# Changes to an antibody Fv against a mycobacterial OB domain protein

The target is the Transport-associated OB type 2 domain-containing protein from an unclassified Mycobacterium.

Target sequence, possibly a single domain of the protein: MVRPEAVTVTADPAGTAAVTSVSFLGAVSRVHIALPDGASVSAQMASSAARAFAPGDPVTVGIEPGGVLVTRP

Starting Fv, with heavy chain (HC) and light chain (LC) each numbered sequentially: VH: EVQLQQSGPDLVKPGASVKISCKTSGYTSNFKSVHWVKQSHGKSLEWIGGIIIRTGVASYNQKFKDKATMTVDKSSSTGYMELRSLTSEDSAVYYCTRGKGFSILTIYFEYWGQGTLVTVSS VL: DIQMTQTTSSLSASLGDRVTITCSASQGIDYYGNWYQQKPDGTVKLLIYYESRLFSGVPSRFSGSGSGTDYSLTISNLEPEDIATYYCQQQGDGQVTFGGGTKLEIK

All structures and effects on binding described here are predicted by computation, not measured.

1. What does HC Leu105Phe, in CDR-H3, do to the starting design?
Result: The variant is expected to be a weaker binder. Leucine rests against target Pro36, whereas the phenylalanine variant cannot be placed reliably on the target. A larger, rigid ring may fit poorly beside that proline. The starting design remains the current lead.

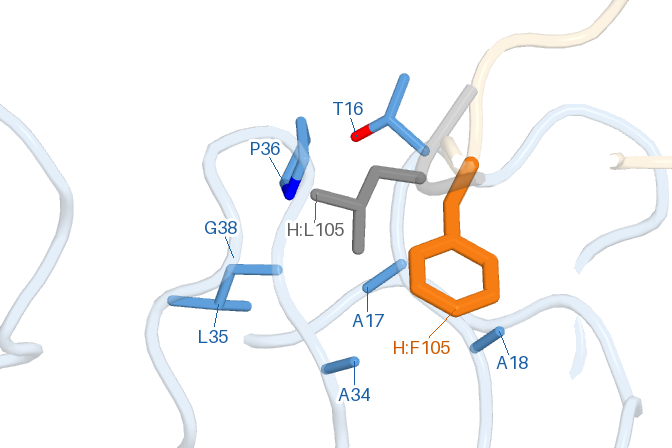
HC Leu105Phe near target Ala34, Leu35 and Pro36, with the old side chain in gray, the new one in orange and target residues in blue. In every panel, a dashed line is a polar contact in that particular model; the text goes by what most predictions agree on, which may be fewer bonds.

2. How does HC Ser59Met, in CDR-H2, compare with the current lead?
Result: It is a predicted loss and is not kept. The small serine sits against target Pro13, and with methionine the binding geometry is uncertain. One plausible reading is that this spot has too little room for a long side chain.

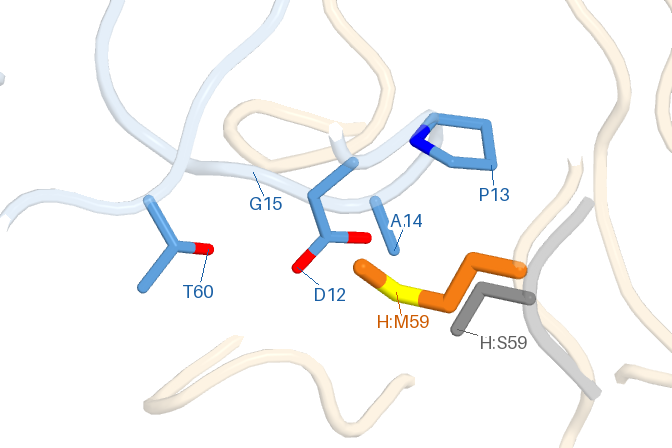
HC Ser59Met overlaid on the earlier design's pose, near target Asp12, Pro13 and Ala14.

3. What follows from LC Gly94Leu, in CDR-L3?
Result: This change is predicted to destabilize the complex, so glycine stays. Glycine only grazes target Asp12 and Ala14, and no dependable arrangement emerges for leucine. The added bulk may crowd the target loop, or CDR-L3 may need a backbone shape that glycine adopts more easily.

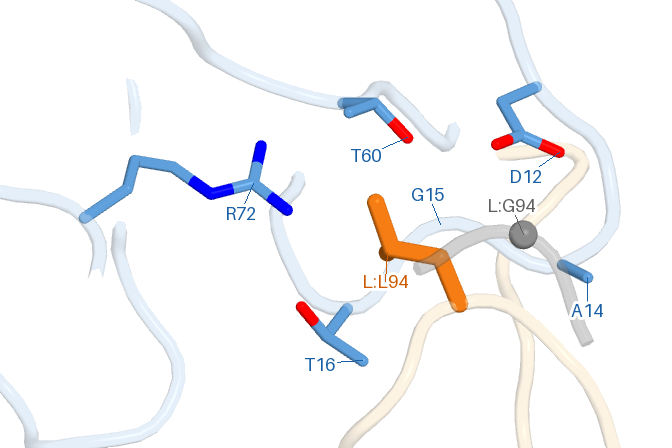
LC Gly94Leu superimposed on the earlier design's pose, with target Asp12, Ala14 and Thr60.

4. What happens when HC Ile104Pro and HC Ile107Phe are made together in CDR-H3?
Result: The pair brings a large predicted gain and becomes the current lead. HC Ile104 has no consistent contact, but proline packs against target Ala34. HC Ile107 merely brushes target Pro13, while phenylalanine lies against target Thr16 and Pro36. The aromatic ring probably buries more nonpolar surface, and proline may stiffen the loop, but this variant cannot separate their contributions.

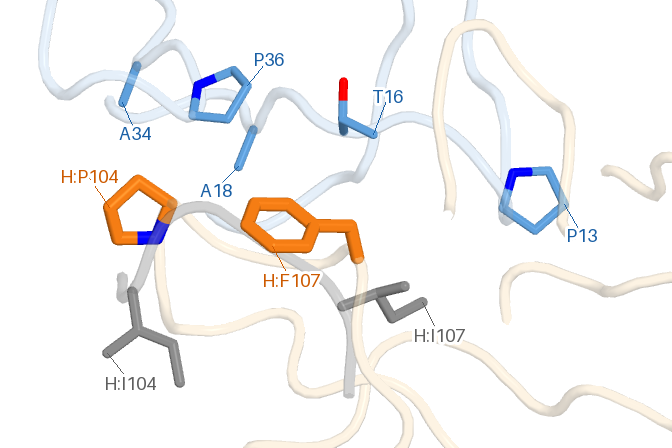
HC Ile104Pro and HC Ile107Phe with target Pro13, Thr16, Ala34 and Pro36.

5. How does the design fare with HC His35Leu in CDR-H1 plus LC Gly94Leu in CDR-L3?
Result: A much weaker binder is expected, and neither change is kept. Histidine hydrogen-bonds to the backbone of target Pro13 and packs against Pro13 and Ala14, while glycine lightly touches target Asp12, Ala14 and Thr60. The variant has no reliable placement. Leucine cannot supply histidine's hydrogen bond, but LC Gly94Leu is already unfavorable in variant 3, so both changes may contribute.

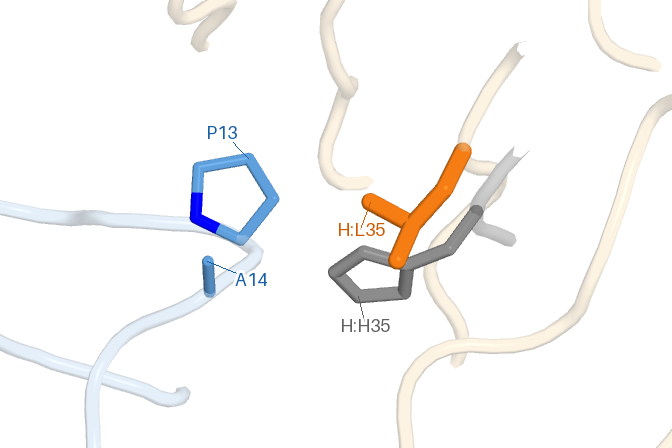
HC His35Leu beside target Pro13 and Ala14.

6. What is the effect of HC Arg54Met, in CDR-H2?
Result: It is predicted to destabilize the complex greatly, and the current lead stands. Arginine forms a salt bridge with target Asp57, hydrogen-bonds to the backbone of target Ala52 and leans on target Ala54. How the methionine variant would sit is unclear. Methionine is long but has neither a charge nor a side-chain hydrogen-bond donor, which probably explains the loss.

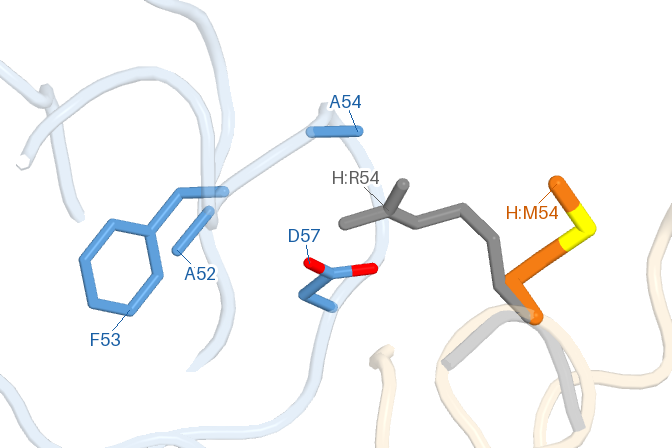
HC Arg54Met laid over the earlier design's pose, with target Ala52, Ala54 and Asp57.

7. How does LC Tyr32Val, in CDR-L1, affect the complex?
Result: The variant is expected to be a stronger binder and becomes the current lead. Tyrosine packs against target Pro36; valine keeps that contact and adds target Thr16. A compact, branched side chain may nestle better against the proline ring and the threonine methyl group.

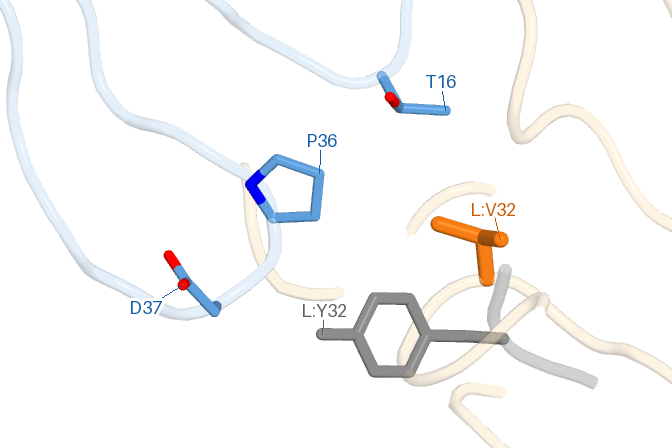
LC Tyr32Val with target Thr16, Pro36 and Asp37.

8. What comes of HC Phe107Thr, in CDR-H3?
Result: The outcome is a predicted loss, so phenylalanine is retained. Its ring covers target Thr16 and Pro36, whereas threonine hardly reaches the first and loses the second. The smaller, more polar side chain probably leaves this patch less buried, suggesting that phenylalanine supplies at least part of the gain in variant 4.

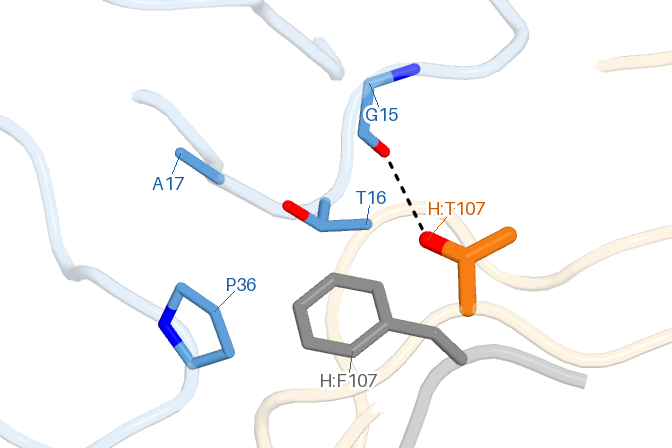
HC Phe107Thr near target Gly15, Thr16, Ala17 and Pro36.

9. What do HC Ser29Phe in CDR-H1 and LC Gln91Tyr in CDR-L3 do together?
Result: They produce a large predicted loss and are dropped. In the current lead, serine makes no lasting contact and glutamine rests on target Thr16. The variant yields no trustworthy binding geometry. Tyrosine may crowd the target loop, or phenylalanine may disturb CDR-H1, but neither change is tested alone.

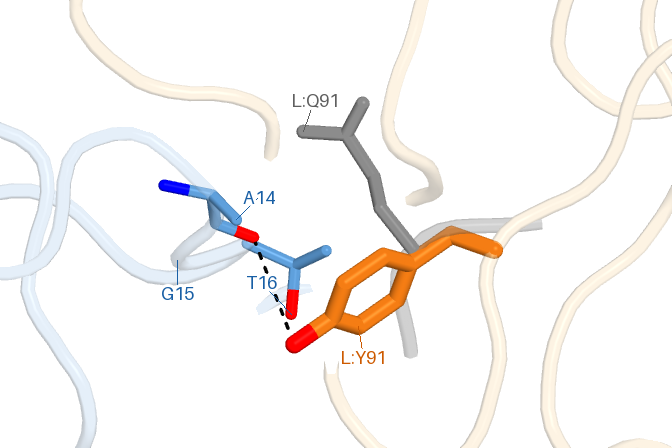
LC Gln91Tyr beside target Ala14, Gly15 and Thr16.

10. Where does HC Pro104Ser, in CDR-H3, leave the design?
Result: Predicted binding is essentially unchanged, and the current lead keeps proline. Here proline only skims target Ala34, Leu35 and Pro36, and serine retains just a light touch on Ala34. Neither proline's rigidity nor these marginal contacts seem essential, which points further toward HC Phe107 as the more useful residue from variant 4.

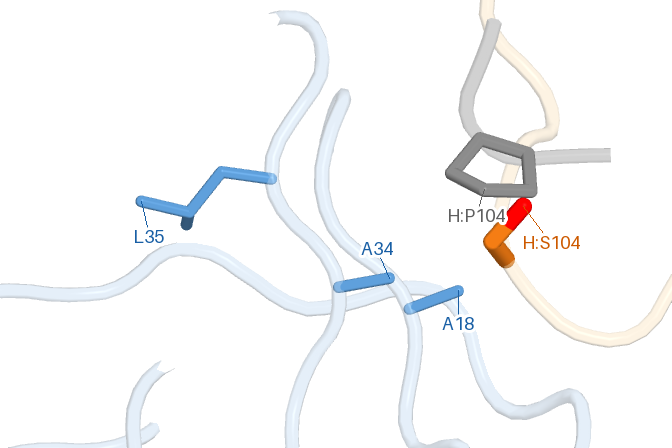
HC Pro104Ser with target Ala18, Ala34 and Leu35.

11. How does HC Arg54Phe, in CDR-H2, compare with the current lead?
Result: This variant is expected to be a far weaker binder, so arginine stays. Phenylalanine cannot reproduce the salt bridge to target Asp57 or the hydrogen bond to the target Ala52 backbone, and its placement is unresolved. Together with variant 6, this suggests that nonpolar bulk, flexible or aromatic, cannot replace those polar interactions.

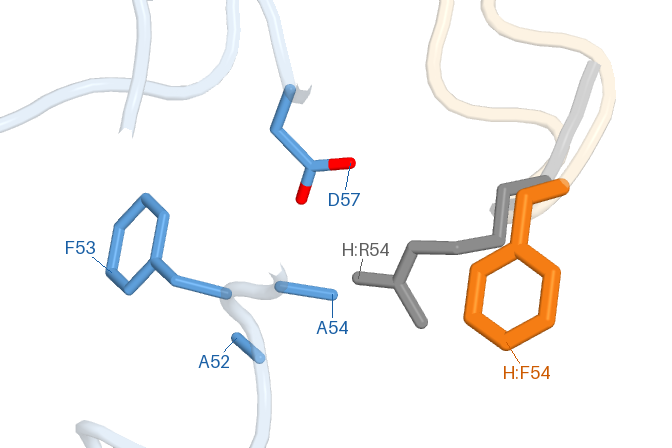
HC Arg54Phe overlaid on the earlier design's pose, near target Ala52, Ala54 and Asp57.

12. What happens with both HC Ile52Tyr and HC Arg54Met in CDR-H2?
Result: The combination is predicted to destabilize the complex severely and is set aside. Isoleucine fits against target Ala11, Asp12, Pro13 and Pro58, while arginine engages target Ala52, Ala54 and Asp57. No convincing arrangement emerges for the variant. Since HC Arg54Met alone gives a large predicted loss, tyrosine's own effect is unknown, except that it does not rescue the design.

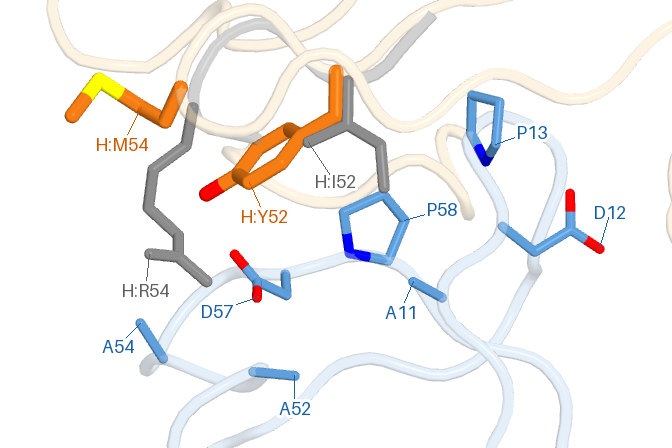
HC Ile52Tyr and HC Arg54Met on the earlier design's pose, with target Ala11, Pro13, Ala52, Asp57 and Pro58.

13. What is the effect of HC Leu105Ile, in CDR-H3?
Result: The variant is expected to bind about as well as the current lead, which keeps leucine. Leucine now makes only glancing contact with target Pro36. Isoleucine packs against it more fully, yet that contact brings no clear benefit. The position seems to tolerate either aliphatic isomer better than the ring in variant 1.

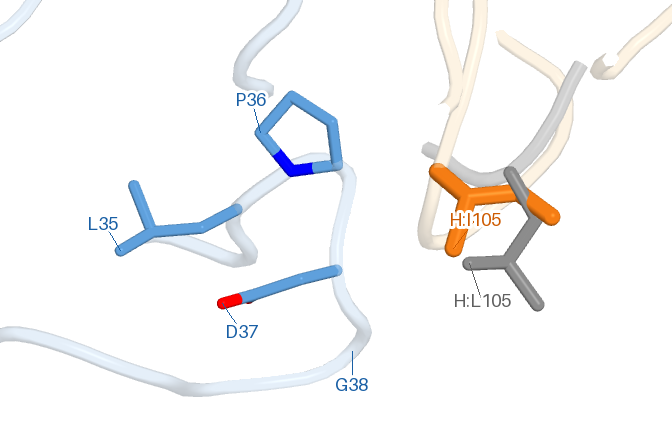
HC Leu105Ile near target Leu35, Pro36 and Asp37.

14. What follows from HC Val57Gly, in CDR-H2?
Result: A large loss is predicted, and valine is retained. Valine presses against target Ala11, whereas glycine gives up that contact and scarcely meets target Pro13. One small nonpolar contact may not explain so large an effect; glycine could also loosen the loop that carries HC Ile52 and HC Arg54.

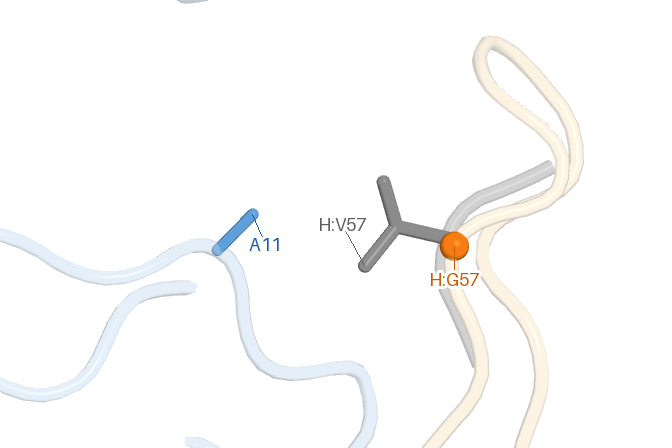
HC Val57Gly beside target Ala11.

15. How does the design fare with LC Asp93Asn, in CDR-L3?
Result: The change is predicted to stabilize the complex and joins the current lead. Aspartate has no stable contact, and asparagine only brushes target Asp12, Ala14 and Thr60. Nearby, LC Gly92 gains a backbone-to-backbone hydrogen bond with target Ala14, and the LC Gly94 backbone gains one to target Asp12. Packing is lost between HC framework Trp47 and target Ala14, and between LC Gln91 and target Thr16. Removing a negative charge near target Asp12 may let CDR-L3 settle closer.

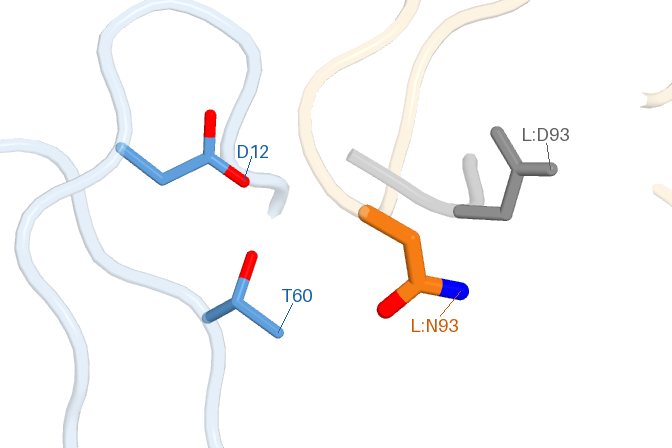
LC Asp93Asn with target Asp12 and Thr60.

The best design overall is variant 15, which carries HC Ile104Pro, HC Ile107Phe, LC Tyr32Val and LC Asp93Asn. It is expected to be a much stronger binder than the starting design, and its interface is modelled with confidence.

Final sequence: VH: EVQLQQSGPDLVKPGASVKISCKTSGYTSNFKSVHWVKQSHGKSLEWIGGIIIRTGVASYNQKFKDKATMTVDKSSSTGYMELRSLTSEDSAVYYCTRGKGFSPLTFYFEYWGQGTLVTVSS VL: DIQMTQTTSSLSASLGDRVTITCSASQGIDYVGNWYQQKPDGTVKLLIYYESRLFSGVPSRFSGSGSGTDYSLTISNLEPEDIATYYCQQQGNGQVTFGGGTKLEIK

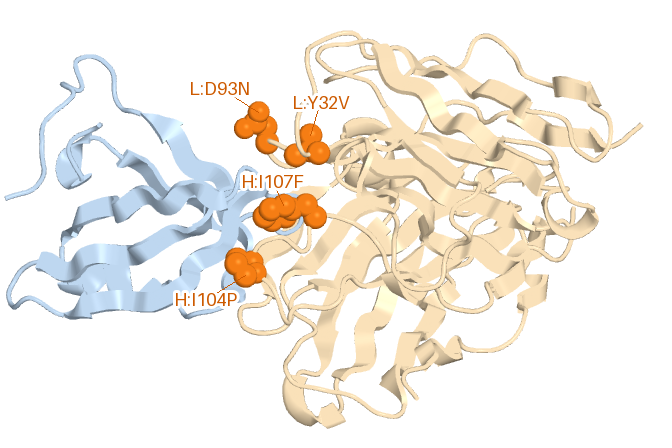
The whole final complex, with the target in pale blue, the binder in pale orange and side chains that differ from the start as orange spheres.

The predictions favor a close fit around the target stretch from Ala11 to Gly15. HC Ile52 and HC Val57 provide branched nonpolar packing, while HC His35, LC Gln91 and the backbones of LC Gly92 and LC Gly94 provide hydrogen bonds. Small residues appear to suit HC 59 and LC 94, and neutral asparagine is preferred to aspartate at LC 93. The individual roles of HC His35, HC Ile52 and LC Gln91 are less certain, since none is changed alone.

At target Thr16 and Pro36, the predictions favor an aromatic ring at HC 107, compact valine at LC 32 and an aliphatic side chain at HC 105, while HC 104 accepts proline or serine. At target Asp57, they strongly favor arginine at HC 54, with its positive charge and hydrogen-bond donors. They argue against nonpolar replacements for that arginine, shrinking HC Val57 or HC Phe107, and adding bulk at HC 59, HC 105 or LC 94.